The target was a PRC-barrel domain protein from Candidatus Thermoplasmatota, possibly a single domain of it: MAPEVMFLSELRGKTVLTEDGELLGKLDNVEIDTETGEIKHLLVVTEGEAEAAKKGFERDSKGRLKIPFKNMKAIKDVIMIEVGKKGFI

The starting binder was a nanobody, numbered here sequentially along its chain: QVQLVESGGGLVQPGRSLRLSCAASGYDLSDYLVAWYRQAPGKQRELVASISKKGNTSYADSVKGRFTISRDNGKNTVYLQMNSLKPEDTAVYYCNVVGSDYWGQGTQVTVSS

A model of the two together, with the target as the first chain:
């Protein structure tokens, strides 16, 4: 089976959940390292009331959650995020 | 193969209520993260509510305060109580184990005056 690819415009607006079903919000954008092309962070406009899970991540100057791309587990109808003890630097 | 059967949809006037049911075979839904999704024509399927194995619930902001997800004790069934329905809630509603590739046919909810 060929690898699936997706446009950023198709990712925007997808619900971002933790593996425990905690709603973090909706994907707004990604941060990319301009020298390597690597995706560094998912930028999530917050939604819902899962404040403990959200405290595990830094916010950008616009108040969006900065979720390290390494925390992403799957992209399907939702973006699933692993929440670990290393949600900060 | 797992099968999910959604039911309880219908045509209702704005402000009314509906209760959707999600019955599964081949799964014990209490062991999984289960969510209700909706999809309007031409739009992406979006999550509206979820319930964890522990019973913790989460809601999209567009439905919070109006929709309630719950699990029936021992019936292997997950529900979505939808109150104060609005025309923008019109969609096909699906339940699914989050991350699963298996989807039922869904149940149509139409909110129209």
């Amino acid at each position: 089976m060929a690898p699936e690819v997706m446009f950023l415009s198709e990712l925007r607006g997808k619900t971002v959940l933790t593996e425990d079903g905690e709603l973090l919000g909706k994907l707004d954008n990604v941060e990319i390292d301009t020298e390597t092309g690597e995706i560094k962070h998912l930028l999530v406009v917050t939604e819902g009331e899962a404040e403990a899970a959200k405290k595990g991540f830094e916010r950008d100057s616009k108040g969006r959650l900065k979720i390290p791309f390494k925390n992403m587990k799957a992209i399907k109808d939702v973006i699933m995020i692993e929440v670990g003890k290393k949600g900060f630097i | 193969q797992v099968q999910l059967v959604e039911s309880g949809g219908g045509l209702v006037q704005p402000g009314r209520s509906l209760r959707l049911s999600c019955a599964a075979s081949g799964y014990d839904l209490s062991d999984y993260l289960v969510a209700w999704y909706r999809q309007a024509p031409g739009k992406q399927r979006e999550l509206v509510a979820s319930i964890s194995k522990k019973g913790n619930t989460s809601y999209a902001d567009s439905v919070k305060g109006r929709f309630t997800i719950s699990r029936d004790n021992g019936k292997n069934t997950v529900y979505l109580q939808m109150n104060s329905l609005k025309p923008e809630d019109t969609a096909v509603y699906y339940c699914n184990v989050v991350g699963s590739d298996y989807w039922g046919q869904g149940t149509q909810v139409t909110v129209s005056s």

The site combined a nonpolar patch (target Thr15, Leu17, Val78 and Met80) with two acidic loops, Glu19 to Leu23 and Glu47 to Ala50, and a third loop bearing Lys76 and Asp77. The nanobody met it with both its framework and its complementarity-determining regions (CDRs). Binder Leu47 and Val98 lay on the patch, CDR2 hydrogen-bonded to the first loop, and binder Arg45, Glu46, Lys64 and Asp101 formed salt bridges with target Asp77, Lys26, Glu49 and Lys76, respectively. Every structure and outcome described here was computed rather than measured.

## Mutant 1: Tyr59Arg

Binder Tyr59, in CDR2, only grazed target Leu23 and Gly48. The predicted affinity of the Tyr59Arg variant came out ahead of the starting design, and it became the running best. Arginine grazed the same two residues, so direct contacts did not explain the gain. A positive charge near the target's acidic loops may have helped at longer range.

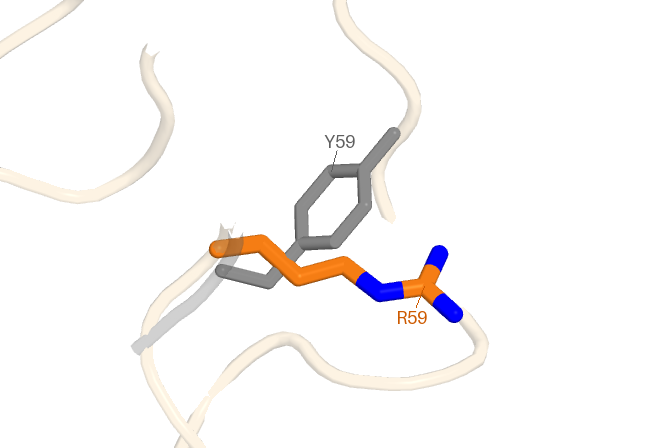
Tyr59Arg, with the old side chain gray and the new one orange; target residues, blue in the close-ups, are too distant to be drawn here. The close-ups each come from a single predicted structure, whose polar contacts are dashed; only those that persist from model to model count as bonds in the text.

## Mutant 2: Leu33Lys

Binder Leu33, in CDR1, rested against target Gly21. Following Leu33Lys, the modelled complex was far less stable, and leucine stayed. The mutant could not be placed on the target with confidence. Glycine exposes the backbone to close packing, and a flexible, charged side chain may have covered it poorly, despite the acidic residues nearby.

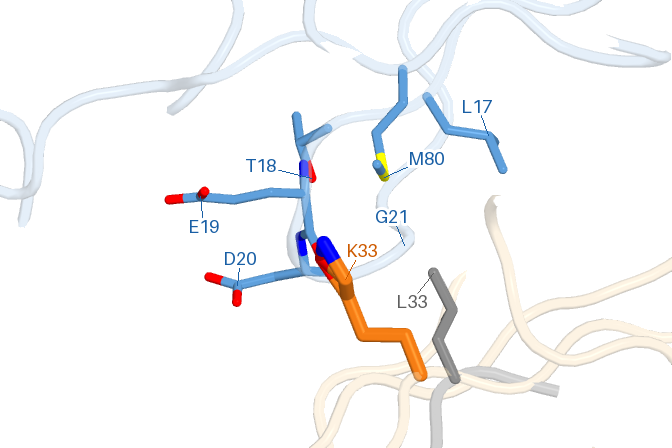
Leu33Lys beside target Leu17, Glu19, Asp20, Gly21 and Met80.

## Mutant 3: Gly99Met

Binder Gly99, in CDR3, made only glancing contact with target Lys76. With Gly99Met, the complex was predicted to be more stable, and the edit was carried forward. Methionine packed against target Ala74, Lys76, Val78 and Met80, probably filling nonpolar space that glycine had left empty. Binder Val98 gave up its contact with Met80, while binder Tyr37 reached target Asp77 and binder Gln44 hydrogen-bonded to target Lys14.

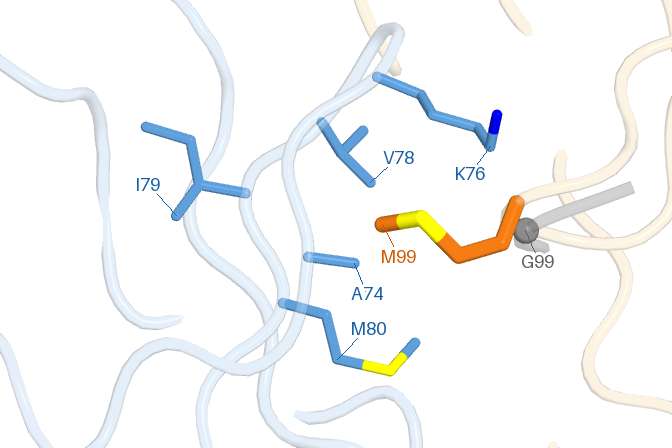
Gly99Met with target Ala74, Lys76, Val78, Ile79 and Met80.

## Mutant 4: Val98Tyr

Next door in CDR3, binder Val98 sat on target Leu17. The binder bearing Val98Tyr was predicted to engage the target far less tightly than the running best, so valine was kept. No reliable binding arrangement emerged. A space suited to a small, branched side chain may have had no room for a phenol ring.

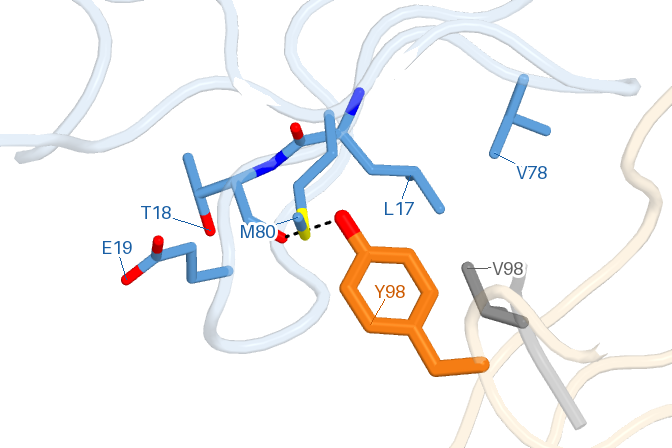
Val98Tyr with target Leu17, Glu19, Val78 and Met80.

## Mutant 5: Leu33Trp

This edit put an indole in place of binder Leu33, the neighbor of target Gly21. The Leu33Trp variant's predicted engagement faded, and the running best stood. Tryptophan touched target Leu17, Glu19, Gly21 and Met80, but binder Leu47 lost Leu17, and the hydrogen bonds from binder Ser50 to Gly21 and binder Gln44 to target Lys14 disappeared. The ring seemed to win its contacts by displacing others.

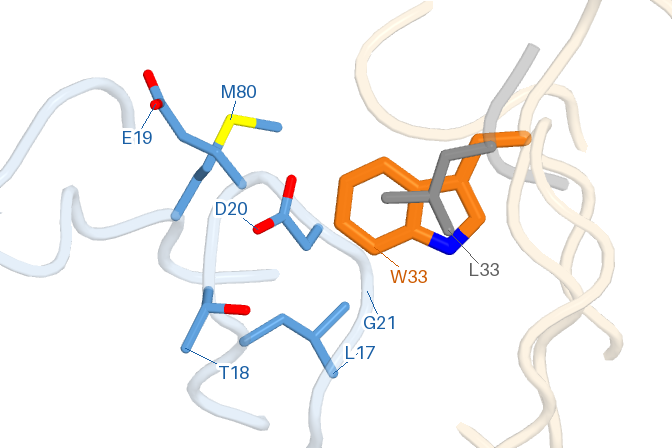
Leu33Trp among target Leu17, Glu19, Gly21 and Met80.

## Mutant 6: Ser52Arg and Asp101Phe

Binder Ser52, in CDR2, brushed target Asp20, while binder Asp101, in CDR3, formed a salt bridge with target Lys76. The double mutant's computed affinity fell far behind the running best, and neither edit was kept. Arg52 hydrogen-bonded to the Asp20 backbone and packed against Asp20 and Gly21, whereas Phe101 hardly reached Lys76. Binder Ser58 and Asp61 lost backbone hydrogen bonds to target Gly21 and Glu47, and binder Lys64 no longer packed on target Glu49. Either the missing salt bridge or the bulk of arginine could have been responsible.

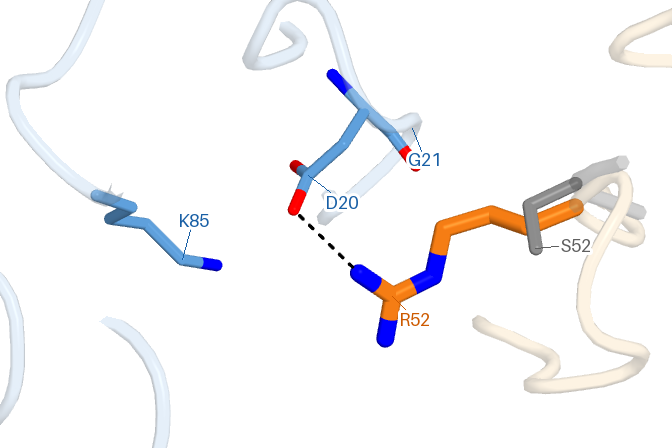
The Ser52Arg edit with target Asp20, Gly21 and Lys85.

## Mutant 7: Val98Trp and Asp101Tyr

Two aromatic residues replaced binder Val98, which touched target Leu17, and binder Asp101, the partner of target Lys76. Following these edits, the modelled complex was far less stable, and both were discarded. The binder's placement became uncertain. Crowding at 98 would agree with the Val98Tyr result, but the charge at 101 was removed too, and the effects could not be separated.

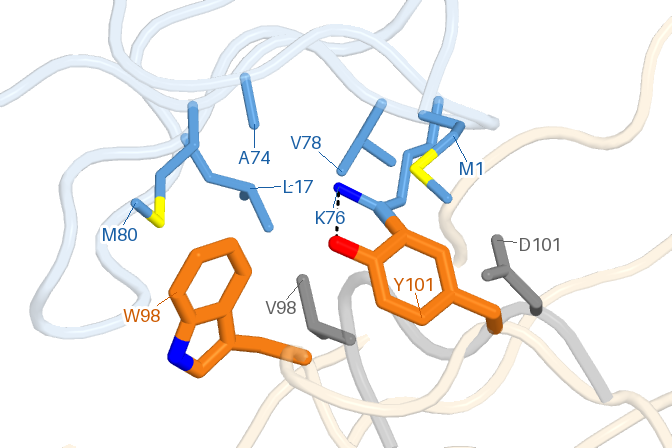
Val98Trp and Asp101Tyr with target Leu17, Ala74, Lys76, Val78 and Met80.

## Mutant 8: Lys54His

Binder Lys54, in CDR2, had no lasting contact with the target. With Lys54His, the complex was expected to be about as stable as before, and the running best was unchanged. Histidine found no steady partner either, suggesting that this position lay outside the working interface.

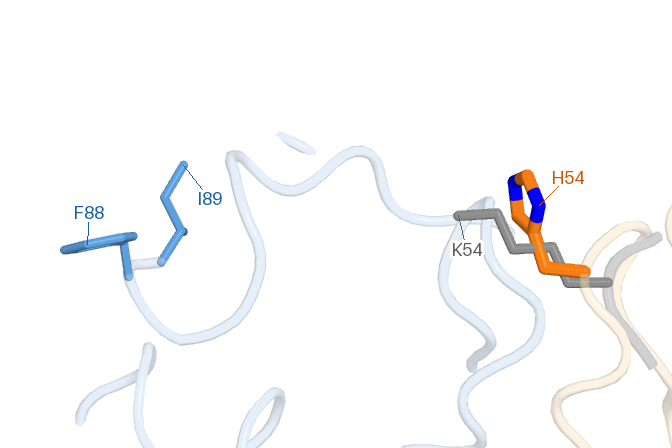
Lys54His with target Phe88 and Ile89.

## Mutant 9: Ser58Trp

Binder Ser58, in CDR2, hydrogen-bonded to the backbone of target Gly21. The binder bearing Ser58Trp was predicted to engage the target far less tightly than the running best, and the edit was dropped. The model settled on no trustworthy pose. Tryptophan removed the serine hydroxyl and probably crowded a close approach to the target's main chain.

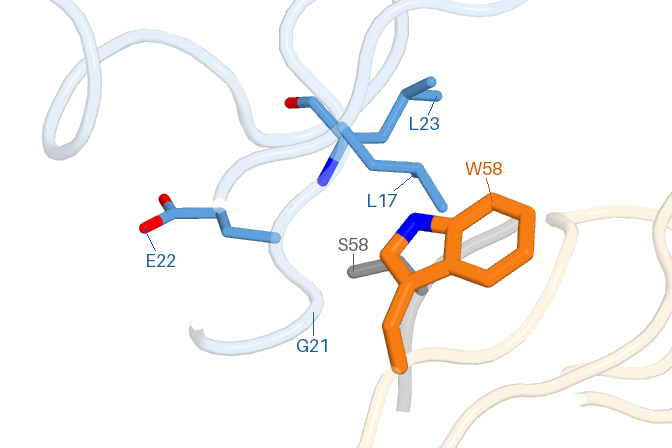
Ser58Trp with target Leu17, Gly21, Glu22 and Leu23.

## Mutant 10: Ser52Asn and Ser58Asp

Both CDR2 serines changed together: Ser52, which skimmed target Asp20, and Ser58, bonded to the target Gly21 backbone. Predicted engagement intensified greatly, and this mutant became the running best.

Asn52 hydrogen-bonded to the Asp20 backbone. Asp58 hydrogen-bonded to the backbone of target Leu23, Glu49 and Ala50 and packed against Leu23 and Gly48, linking the two acidic loops. A carboxylate accepts hydrogen bonds well from backbone amides, which may have outweighed repulsion from Glu49. Binder Arg59 now packed against Glu49 and took over its salt bridge from binder Lys64. Binder Leu47 shifted from target Leu17 to Leu23, and binder Tyr37 left target Asp77. How the gain divided between the two edits remained unknown.

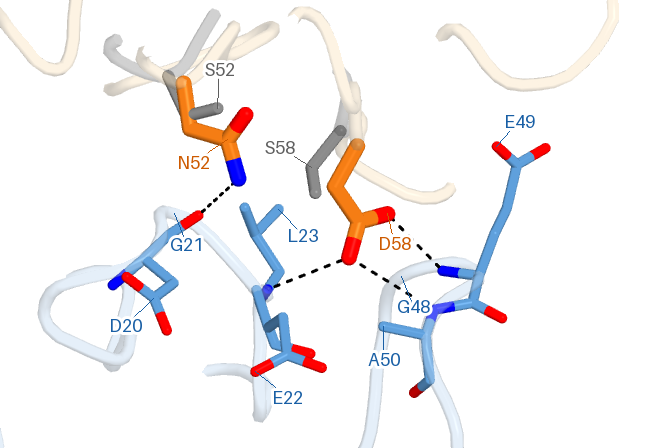
Ser52Asn and Ser58Asp with target Asp20, Gly21, Leu23, Gly48, Glu49 and Ala50.

## Mutant 11: Leu33Met and Arg59Ile

Binder Leu33 now lay against target Asp20 and Gly21, and binder Arg59 was paired with target Glu49. The predicted affinity of the Leu33Met and Arg59Ile variant came out far behind the running best, and neither edit survived. Its position on the target was unresolved. Isoleucine could not form the salt bridge, and methionine may have fitted less snugly than leucine, but neither could be blamed alone.

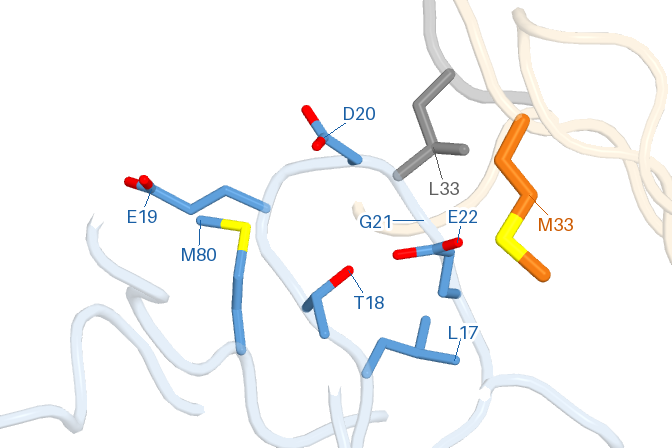
The Leu33Met edit with target Leu17, Glu19, Asp20, Gly21 and Met80.

## Mutant 12: Leu33Arg

Here binder Leu33, packed against target Asp20 and Gly21, was changed alone. Following Leu33Arg, the computed complex was far less stable, and leucine remained. No dependable pose was found. As with lysine, nearby target acids did not rescue a positive charge, suggesting that this spot called for compact nonpolar packing.

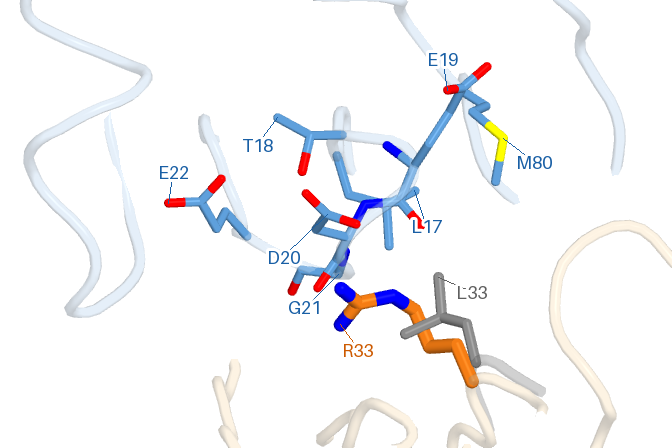
Leu33Arg, laid onto the earlier design's pose, with target Leu17, Glu19, Asp20, Gly21 and Glu22.

## Mutant 13: Asn52Phe

Binder Asn52 hydrogen-bonded to the backbone of target Asp20. With Asn52Phe, the complex was predicted to be far less stable, so asparagine was retained. The ring leaned on Asp20 without the hydrogen bond, and binder Asp58 gained contact with target Glu22. Nonpolar packing was apparently a poor substitute for a polar link to this acidic loop.

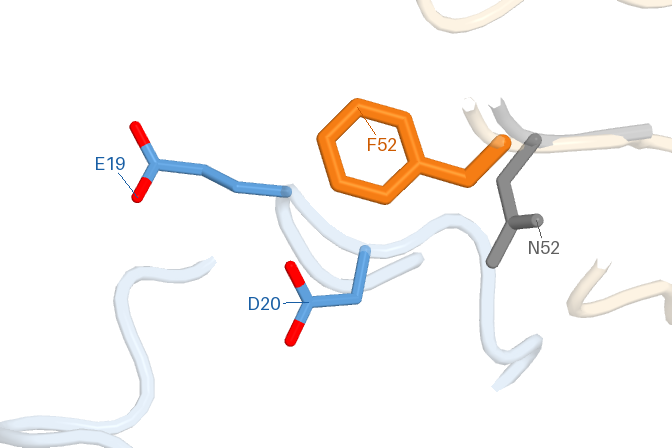
Asn52Phe with target Glu19 and Asp20.

## Mutant 14: Lys54Arg

This edit kept the positive charge of binder Lys54, which still lacked a steady target partner. The binder bearing Lys54Arg was predicted to engage the target about as tightly as the running best, which stayed in place. Arginine made no persistent contact, again suggesting a position that mattered little to recognition.

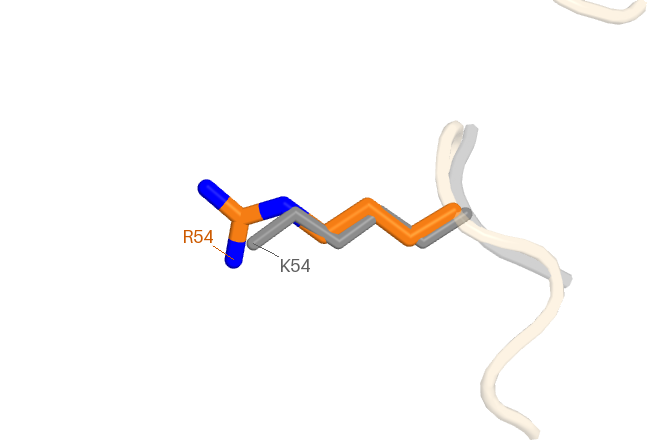
Lys54Arg, with no target residue near enough to be drawn.

## Mutant 15: Asn52Ile and Asp101Glu

Binder Asn52 held the target Asp20 backbone, and binder Asp101 paired with target Lys76. The double mutant's predicted engagement faded sharply, and both edits were set aside. It could not be docked with confidence. Isoleucine, like phenylalanine, lacked a hydrogen-bonding side chain, which may have been enough to cause the loss. Glutamate preserved the charge at 101, but its extra length was never tested alone.

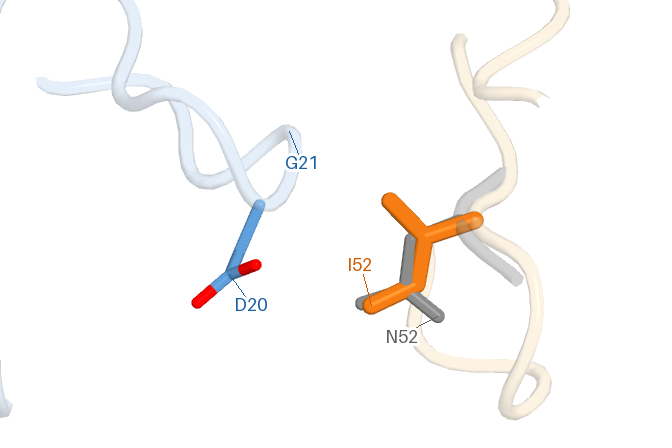
The Asn52Ile edit, laid onto the earlier design's pose, with target Asp20 and Gly21.

## Mutant 16: Asp58Phe

Binder Asp58 bonded to the backbone of target Leu23, Glu49 and Ala50, close to the like charge of Glu49. The Asp58Phe variant's computed affinity came out behind the running best, and aspartate stayed. Phenylalanine packed against target Gly21 and Glu22 instead, while binder Arg59 and Lys64 stopped packing on Glu49. Relief from repulsion apparently did not repay the lost hydrogen bonds.

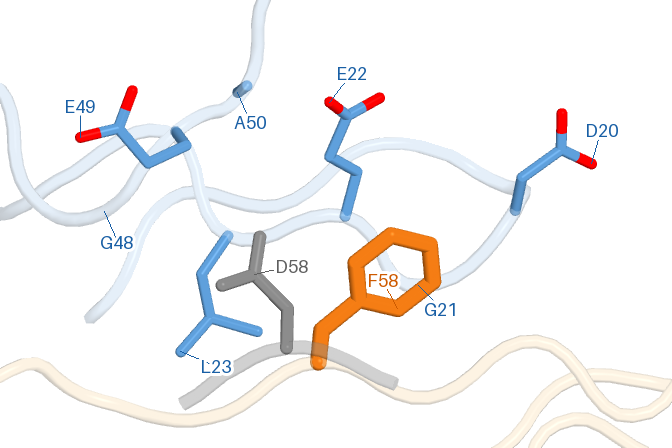
Asp58Phe with target Gly21, Glu22, Leu23, Gly48, Glu49 and Ala50.

## Mutant 17: Arg59Tyr

This edit restored the original tyrosine in place of binder Arg59, which packed against target Glu49 and formed a salt bridge with it. Following Arg59Tyr, the modelled complex was less stable, and arginine was kept. Tyrosine only grazed target Leu23 and Gly48. Arginine was thus favored both before and after the serine edits, probably for its charge.

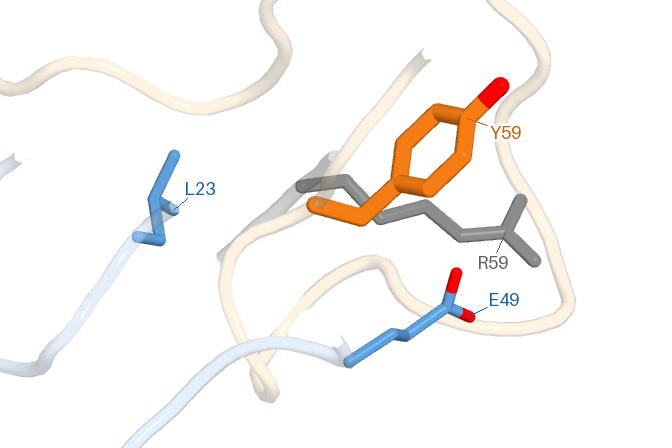
Arg59Tyr with target Leu23 and Glu49.

## What the target wanted

The overall best was mutant 10, which carried Ser52Asn, Ser58Asp, Tyr59Arg and Gly99Met. It had a confidently modelled interface and was predicted to bind far better than the starting design.

Its sequence was: QVQLVESGGGLVQPGRSLRLSCAASGYDLSDYLVAWYRQAPGKQRELVASINKKGNTDRADSVKGRFTISRDNGKNTVYLQMNSLKPEDTAVYYCNVVMSDYWGQGTQVTVSS

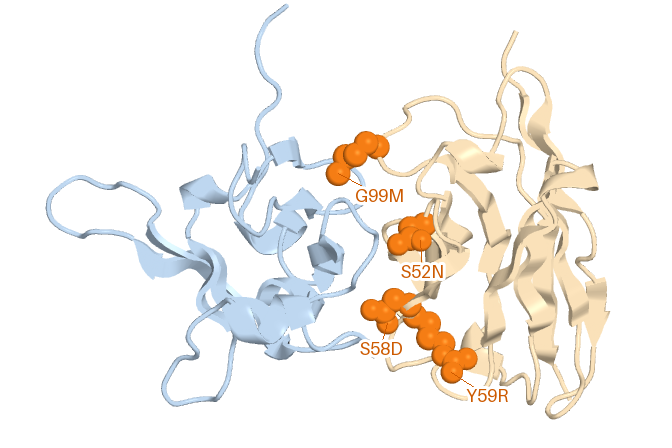
The whole final complex, with the target pale blue, the binder pale orange and the side chains that differ from the start as orange spheres.

The predictions favored short polar side chains that reached the backbone of the target's acidic loops: binder Asn52 at Asp20, and binder Asp58 at Leu23, Glu49 and Ala50, with Arg59 alongside to pair with Glu49. They favored nonpolar side chains of modest size elsewhere: binder Leu33 against target Asp20 and Gly21, valine at 98, and Met99 across target Ala74, Lys76, Val78 and Met80. Binder Ser50 and the framework contacts, including Arg45, Glu46, Leu47, Asp61 and Trp103, supported the interface but were never varied. The salt bridge from binder Asp101 to target Lys76 seemed worth keeping, although that position was only changed alongside others, and position 54 tolerated both substitutions tried.

The predictions disfavored positive charge at binder position 33, aromatic bulk at 33, 52, 58 and 98, and loss of the arginine at 59. Added bulk was favored where it appeared to fill empty space, as at 99, and disfavored where it cost existing backbone hydrogen bonds.